Q: What surface of the target does this nanobody cover?

A: It covers a largely hydrophobic patch of strands and adjoining loops on a bacterial DUF4911 domain-containing protein.

Q: The target sequence is: MANINDLVLVYLDHKPAFYARIDDITPDIKKGWYQVELLVLTLPPQTLVWILEEAHIRGEEFTMGGRPVRLVPVPPKPQPKPESPGPEGKGKVIPLRKT

The starting nanobody is: EVQLLESGGGEVQPGGSLRLSCAASGFTISLIVMHWYRQAPGKQREWVSTIYVDGDTDYASSVKGRFTISRDNAKNTLYLQMSSLRAEDTAVYYCAKLDPSRLGSSDFDYWGQGTLVTVKP

Predicted structure:
Amino acid sequence: MANINDLVLVYLDHKPAFYARIDDITPDIKKGWYQVELLVLTLPPQTLVWILEEAHIRGEEFTMGGRPVRLVPVPPKPQPKPESPGPEGKGKVIPLRKT
Amino acid sequence: EVQLLESGGGEVQPGGSLRLSCAASGFTISLIVMHWYRQAPGKQREWVSTIYVDGDTDYASSVKGRFTISRDNAKNTLYLQMSSLRAEDTAVYYCAKLDPSRLGSSDFDYWGQGTLVTVKP
Repeated sequence: MANINDLVLVYLDHKPAFYARIDDITPDIKKGWYQVELLVLTLPPQTLVWILEEAHIRGEEFTMGGRPVRLVPVPPKPQPKPESPGPEGKGKVIPLRKT
Repeated sequence: EVQLLESGGGEVQPGGSLRLSCAASGFTISLIVMHWYRQAPGKQREWVSTIYVDGDTDYASSVKGRFTISRDNAKNTLYLQMSSLRAEDTAVYYCAKLDPSRLGSSDFDYWGQGTLVTVKP
């Protein structure tokens, strides 16, 4: 499921139409549906709210006005985990190696 | 405010070429999908071409190989280069900006006023 602060590429008619950031996801009155707040990354940016099923937020295709729409998450850049400090230990050393 | 101003239309002989321009203001043209449409007399408006945010392009089969959509981001301007023009290309040509807030309505796009292209028989 795409999360709040995720970047998505919004497909319209099976082609990439615009980027957006998910700013909020709150349950809608209709069970299984969510109010999804999107910041459309135009310049200037544009805020809108779509009411979507959980499956649509996960990337399943839906329609708006008869046109196919799909949210495709843009994955974050992988970050290497910080290595632990050097081997056992202790005092000032030099390492010349990455841990 | 969003404004789209088409220009470059005119009369041309069959086989000729024209370049249409669409000057955009109130938004940045490269950050949203843009289209060209046309409407011939007595016919419904038809899609011609699209340029996507990643720069990919698509064309109606009737114009593929003859028309090229492009944009100049520094001038915030969309273009349609038309070549090998035929009588059936005679139409008013419109540029269009997707308006994401109108998805789900009957009017998805913000339209310019159009520019007339006439290809003499």

How do they fit together?

A: All structures and binding outcomes here are computed estimates, not measurements. Numbering runs sequentially along each chain. The binder's CDR1 lies against target Ala17, Thr42 and Leu43, CDR2 meets Lys15 and Pro16, and CDR3 covers Leu12, Phe18, Trp50 and Met64.

Q: The first round is P100Y, in the binder's CDR3. What happens?

A: Pro100 rests against target Phe18 and Val40. With tyrosine, predicted binding is greatly reduced, and no reliable pose emerges. Proline's compact, rigid ring may shape the loop.

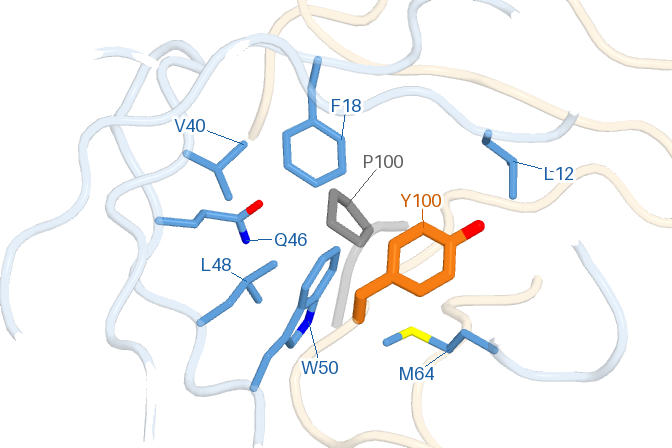
P100Y near target Phe18 and Val40, with the old side chain gray, the new one orange and target residues blue. In every panel, a dashed line is a polar contact in that particular model; only those that persist from model to model count as bonds in the text.

Q: What about G104W, further along CDR3?

A: Gly104 only grazes target Met64 and Gly65. Predicted binding is essentially unchanged, so the parent sequence stays. Tryptophan leans on Met64, apparently finding room but little benefit.

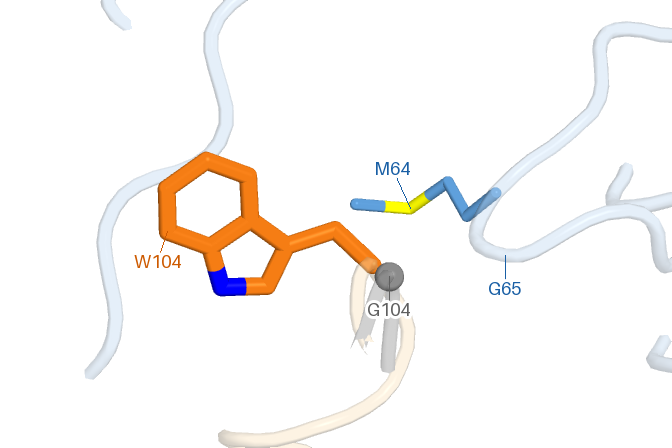
G104W beside target Met64 and Gly65.

Q: And L103F, next door?

A: Leu103 contacts target Leu12, Phe18, Trp50 and Met64. The mutant is predicted to bind much more tightly and becomes the parent sequence. Phe103 keeps those partners and reaches Val69, while binder Phe108 gains target Leu12 and Met64. The ring probably fills this hydrophobic site better, outweighing losses that include binder Val33's backbone hydrogen bond to target Ala17.

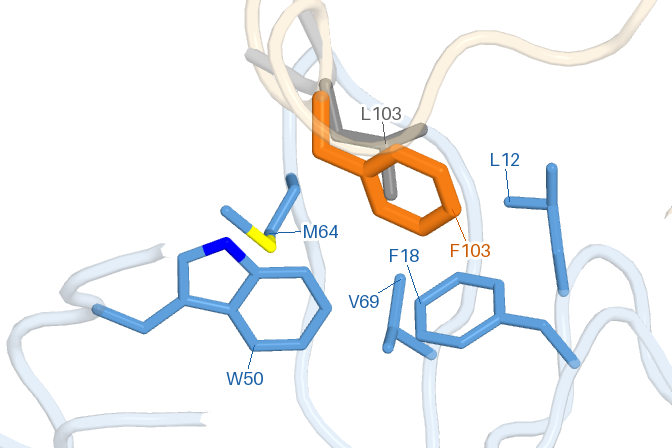
L103F among target Leu12, Phe18, Trp50, Met64 and Val69.

Q: What does D54F do in CDR2?

A: Asp54 scarcely reaches target Pro16. Computed binding stays about level, and the mutation is not kept. Phenylalanine meets target Leu9, Pro16 and Tyr19, but binder Leu98 loses target Ala17. Added contact need not bring a gain.

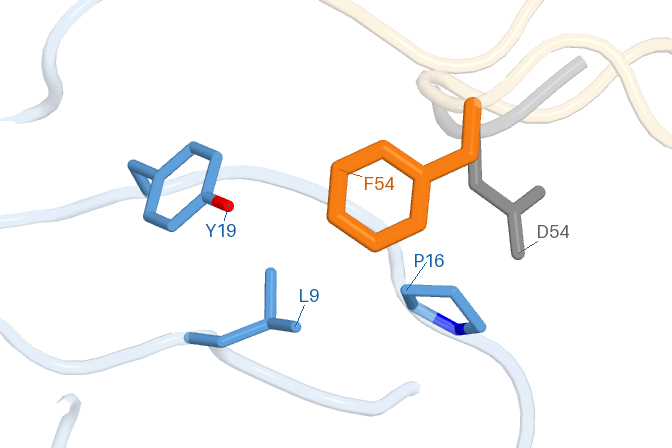
D54F with target Leu9, Pro16 and Tyr19.

Q: How does K97S fare, at the base of CDR3?

A: Lys97 only brushes target Gln46. Computed binding goes down sharply, leaving no dependable pose. So slight a contact does not explain this; the lysine may support the loop's shape.

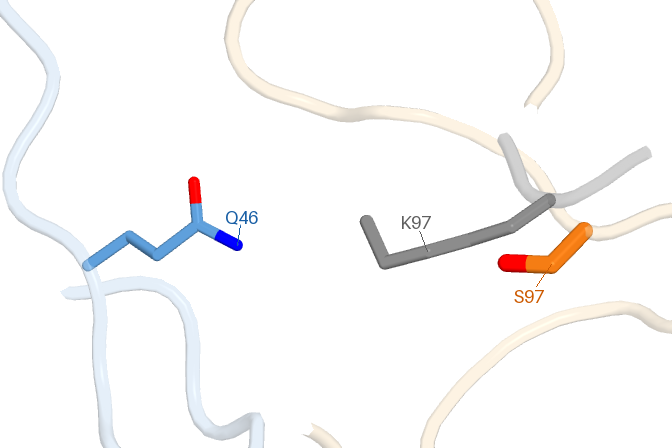
K97S near target Gln46.

Q: What about G104R?

A: Gly104 still sits at the edge of target Met64 and Gly65. This variant is expected to be a much weaker binder. Arginine hardly engages either, and contacts shift elsewhere, with binder Ile32 losing target Phe18. Since tryptophan is tolerated here, charge is a likelier problem than size.

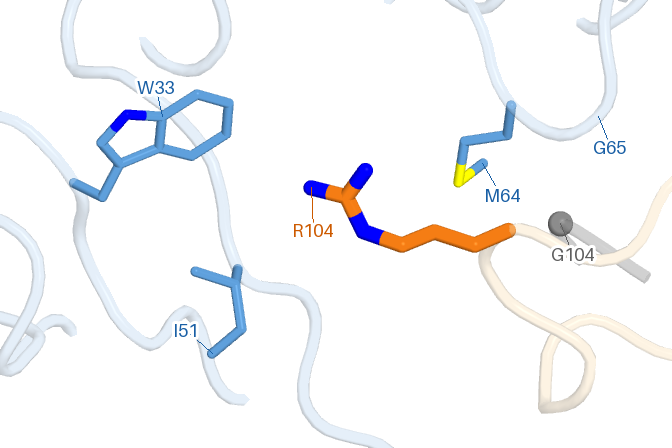
G104R with target Trp33, Ile51, Met64 and Gly65.

Q: And I32H in CDR1, together with G104I?

A: Ile32 lies against target Phe18 and Thr42, while Gly104 skims Met64 and Gly65. Predicted binding falls steeply, and the binder cannot be placed with confidence. Polar histidine may suit Phe18 poorly, or branched isoleucine may strain CDR3, but neither mutation is isolated.

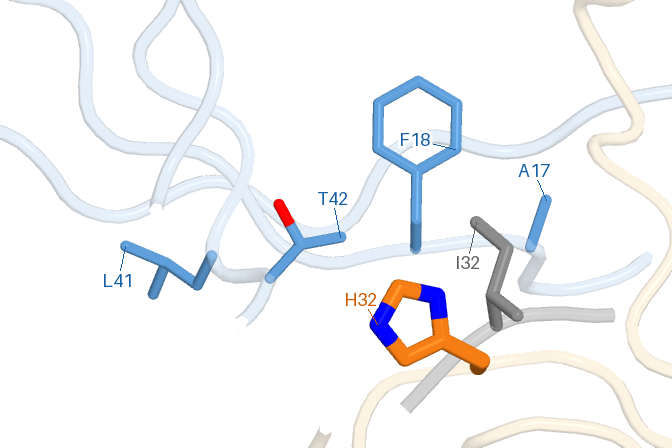
I32H near target Ala17, Phe18, Leu41 and Thr42.

Q: What happens with L98F in CDR3?

A: Leu98 touches target Leu12 and Ala17. The mutant is predicted to bind far more weakly. Phe98 contacts Leu12 and Phe18, but binder Phe103 loses target Phe18 and binder Phe108 loses target Leu12. The larger ring seems to crowd its neighbors.

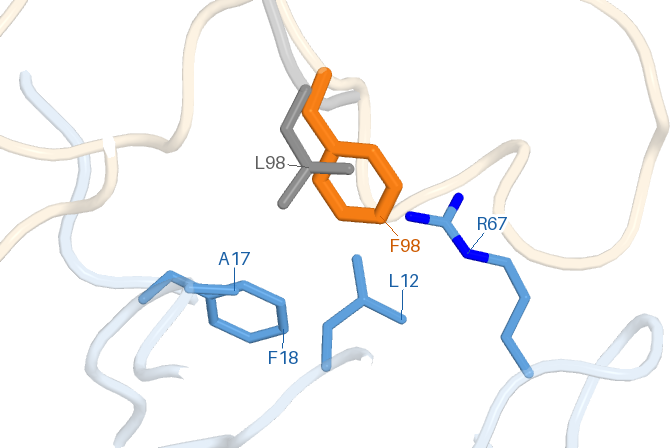
L98F with target Leu12, Ala17, Phe18 and Arg67.

Q: How about L98I with S101I?

A: Leu98 has those same partners, and Ser101 lightly touches target Gln46 and Leu48. Computed binding drops a long way, with no trustworthy pose. Branching close to the backbone might distort CDR3, though either mutation could be responsible.

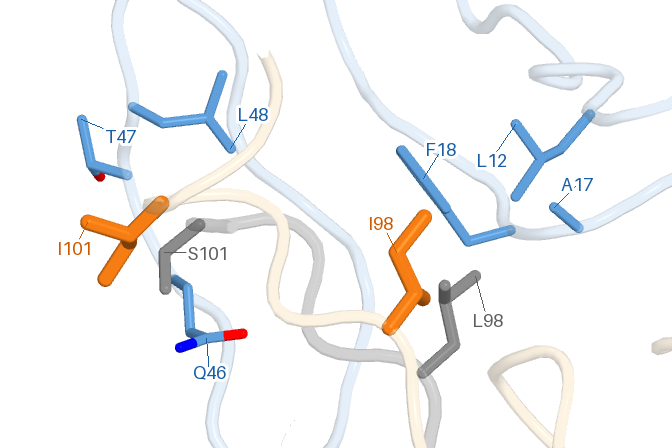
L98I and S101I near target Leu12, Ala17, Gln46 and Leu48.

Q: What comes of pairing Y52W with D54F in CDR2?

A: Tyr52 rests on target Lys15, and Asp54 grazes Pro16. Predicted binding is improved, and both mutations enter the parent sequence. Trp52 stays on Lys15, Phe54 covers Leu9, Pro16 and Tyr19, and binder Asp58 gains a salt bridge to Lys15. D54F alone makes little difference, so tryptophan probably matters, by itself or in concert with Phe54.

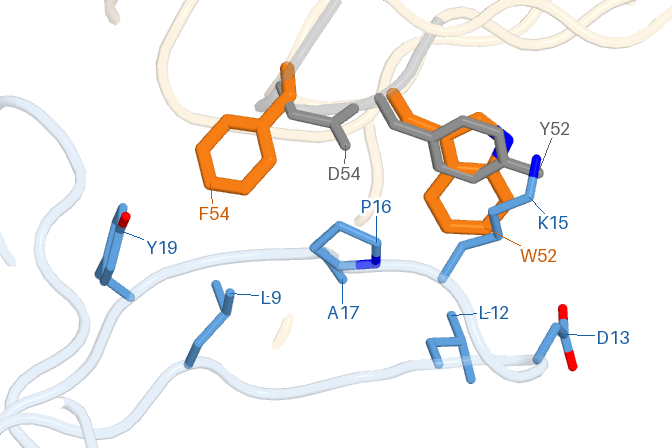
Y52W and D54F with target Leu9, Lys15, Pro16 and Tyr19.

Q: How does G104R behave in this parent sequence?

A: Gly104 remains in marginal contact with target Met64 and Gly65. Computed binding goes down. Arginine now hydrogen bonds to the backbone of target Val49, which perhaps fails to repay the cost of bringing a charge near a hydrophobic surface.

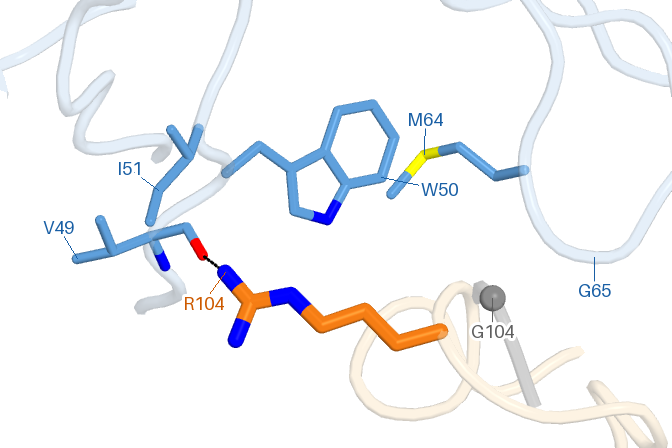
G104R near target Val49, Trp50, Met64 and Gly65.

Q: And F54L?

A: Phe54 spans target Leu9, Pro16 and Tyr19. Predicted binding holds roughly steady, and the parent sequence keeps phenylalanine. Leucine retains Pro16 and Tyr19, suggesting that the Leu9 contact is dispensable.

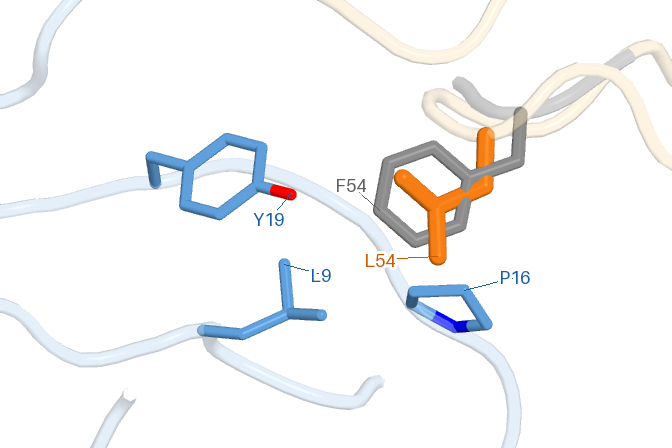
F54L beside target Leu9, Pro16 and Tyr19.

Q: What does V53L do, also in CDR2?

A: Val53 contacts target Ala17. The mutant is expected to be a stronger binder and becomes the parent sequence. Leu53 lies across Pro16, Ala17, Phe18 and Tyr19, and its backbone hydrogen bonds to that of Pro16. Binder Asp56 also gains a salt bridge to target Lys15, and binder Asp99 a hydrogen bond to target Gln46. The longer side chain likely seats the loop better along the strand.

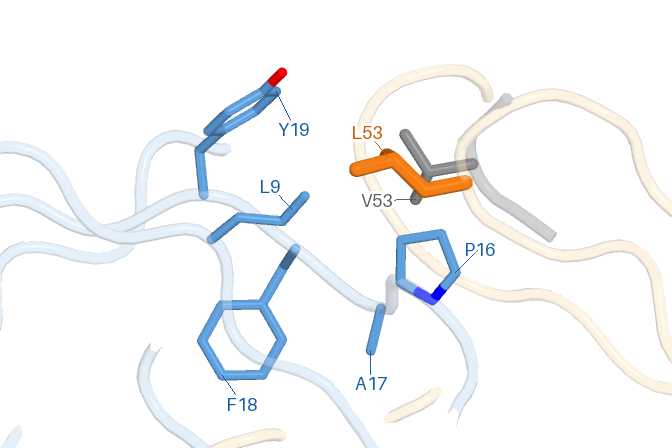
V53L with target Pro16, Ala17, Phe18 and Tyr19.

Q: What about L98N?

A: Leu98 now sits against target Leu12 and Phe18. Predicted binding is reduced. Asparagine only skims these residues and Ala17, and its polar amide is presumably a poor match for them.

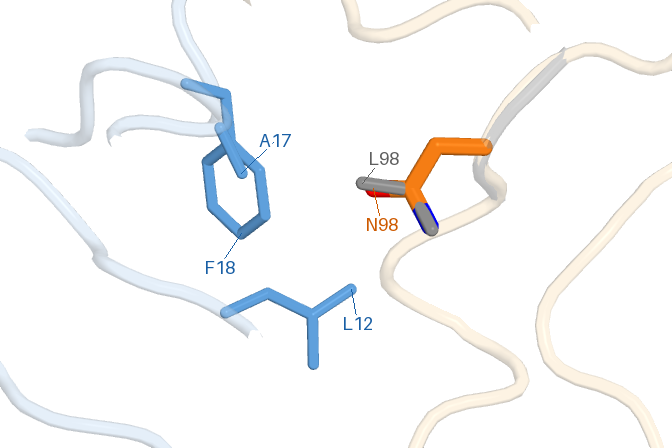
L98N near target Leu12, Ala17 and Phe18.

Q: What if F103L restores the starting residue?

A: Phe103 contacts target Leu12, Phe18, Trp50, Met64 and Val69. The reversion is predicted to bind more weakly. Leucine misses Phe18 and Val69, and binder Phe108 loses target Leu12 and Met64. This suggests again that the ring both fills the site and helps position its neighbor.

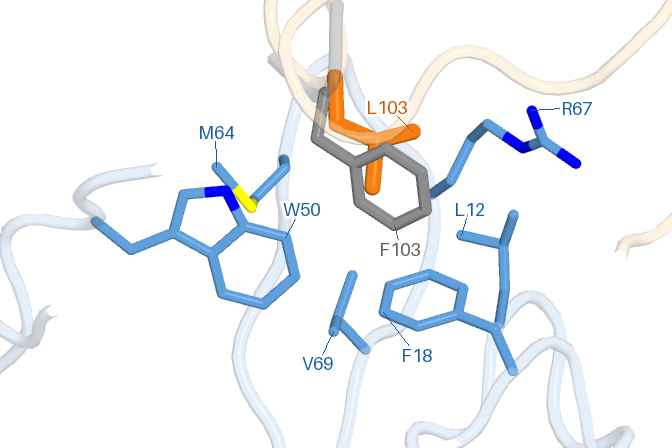
F103L among target Leu12, Phe18, Trp50, Met64 and Val69.

Q: How does the round with L53A go?

A: Leu53 covers target Pro16 through Tyr19, with a backbone hydrogen bond to Pro16. Computed binding goes down. Alanine loses that bond and only brushes Pro16 and Ala17, probably being too short to hold the loop against the strand.

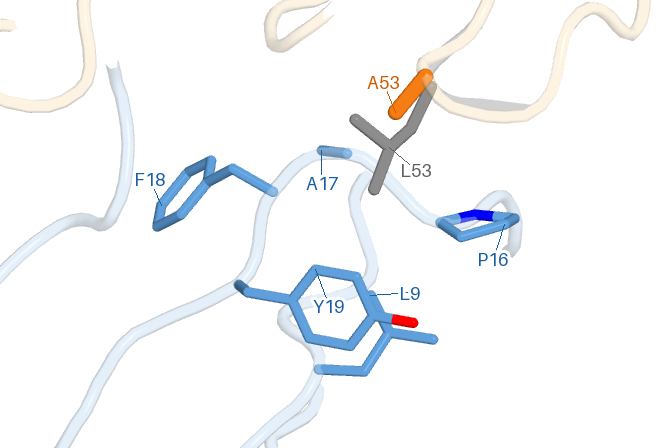
L53A beside target Pro16, Ala17, Phe18 and Tyr19.

Q: And F108W in CDR3?

A: Phe108 touches target Leu12, Met64, Gly65 and Arg67. A weaker binder is expected. Tryptophan keeps all but Gly65, while binder Phe103 loses target Leu12 and Val69, so the extra bulk may displace it.

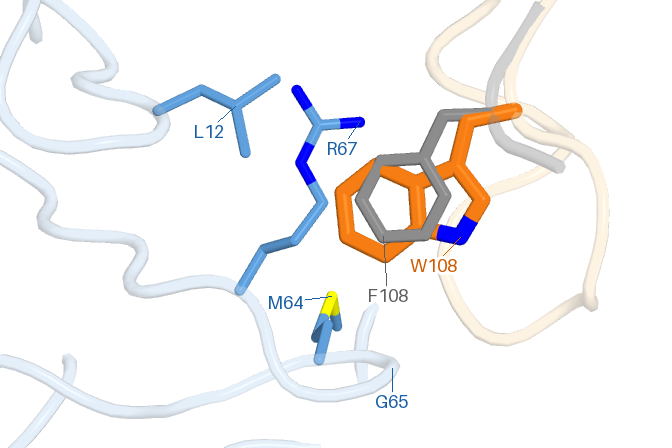
F108W with target Leu12, Met64, Gly65 and Arg67.

Q: What follows from L98W?

A: Leu98 rests on target Leu12 and Phe18. Predicted binding is greatly reduced. Tryptophan keeps both and adds Trp50, but binder Phe103 loses target Leu12, and the polar links from binder Asp56 and Asp99 disappear. As with phenylalanine here, crowding is plausible.

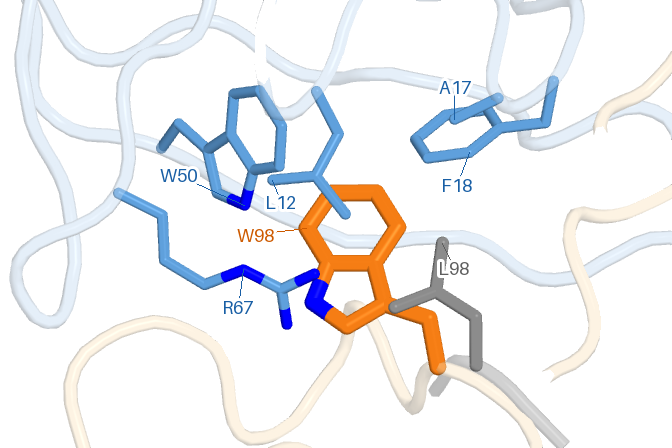
L98W near target Leu12, Phe18 and Trp50.

Q: What about L53A combined with F54D?

A: Leu53 lies along target Pro16 through Tyr19, and Phe54 meets Leu9, Pro16 and Tyr19. Computed binding goes down sharply. Both replacements make only glancing contact, and binder Trp52 loses its contact with target Leu12. The drop exceeds that of L53A alone, suggesting that a hydrophobic residue at 54 helps in this setting.

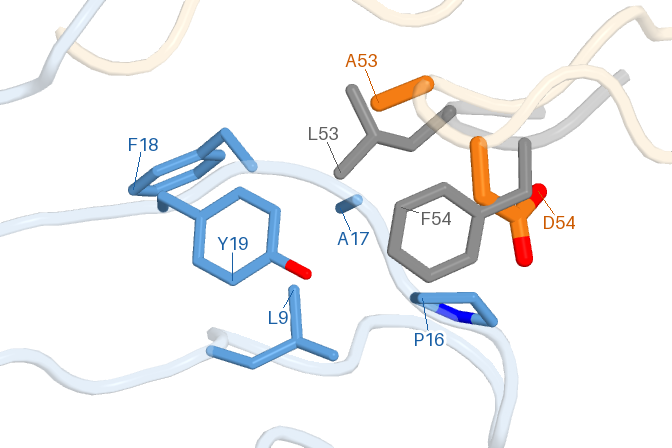
L53A and F54D with target Leu9, Pro16, Ala17 and Tyr19.

Q: Which design comes out best overall?

A: The one carrying Y52W, V53L, D54F and L103F, which is predicted to bind much more tightly than the start. Its sequence is: EVQLLESGGGEVQPGGSLRLSCAASGFTISLIVMHWYRQAPGKQREWVSTIWLFGDTDYASSVKGRFTISRDNAKNTLYLQMSSLRAEDTAVYYCAKLDPSRFGSSDFDYWGQGTLVTVKP

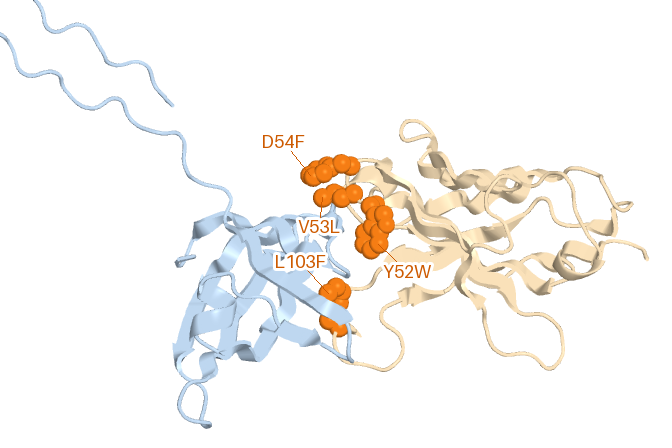
The whole final complex, with the target pale blue, the binder pale orange and side chains that differ from the start as orange spheres.

Q: What does this target want from a binder?

A: The predictions favor well-fitted hydrophobic side chains on two patches. Around target Leu12, Phe18, Trp50 and Met64, they prefer phenylalanine at binder positions 103 and 108, leucine at 98 and proline at 100. Along target Lys15 to Tyr19, they favor tryptophan at binder position 52, leucine at 53, and phenylalanine or leucine at 54. Polar contacts frame these patches: binder Asp56 and Asp58 pair with target Lys15, binder Asp99 with target Gln46, and the backbone of binder Thr28 with that of target Leu43.

Within the binder, the predictions argue against aromatic rings or asparagine at 98, tyrosine at 100, tryptophan at 108, arginine at 104 and alanine at 53. They also favor keeping Lys97 despite its minimal contact. Extra bulk appears to help where it fills available space, and to hurt where it pushes neighboring side chains off the target.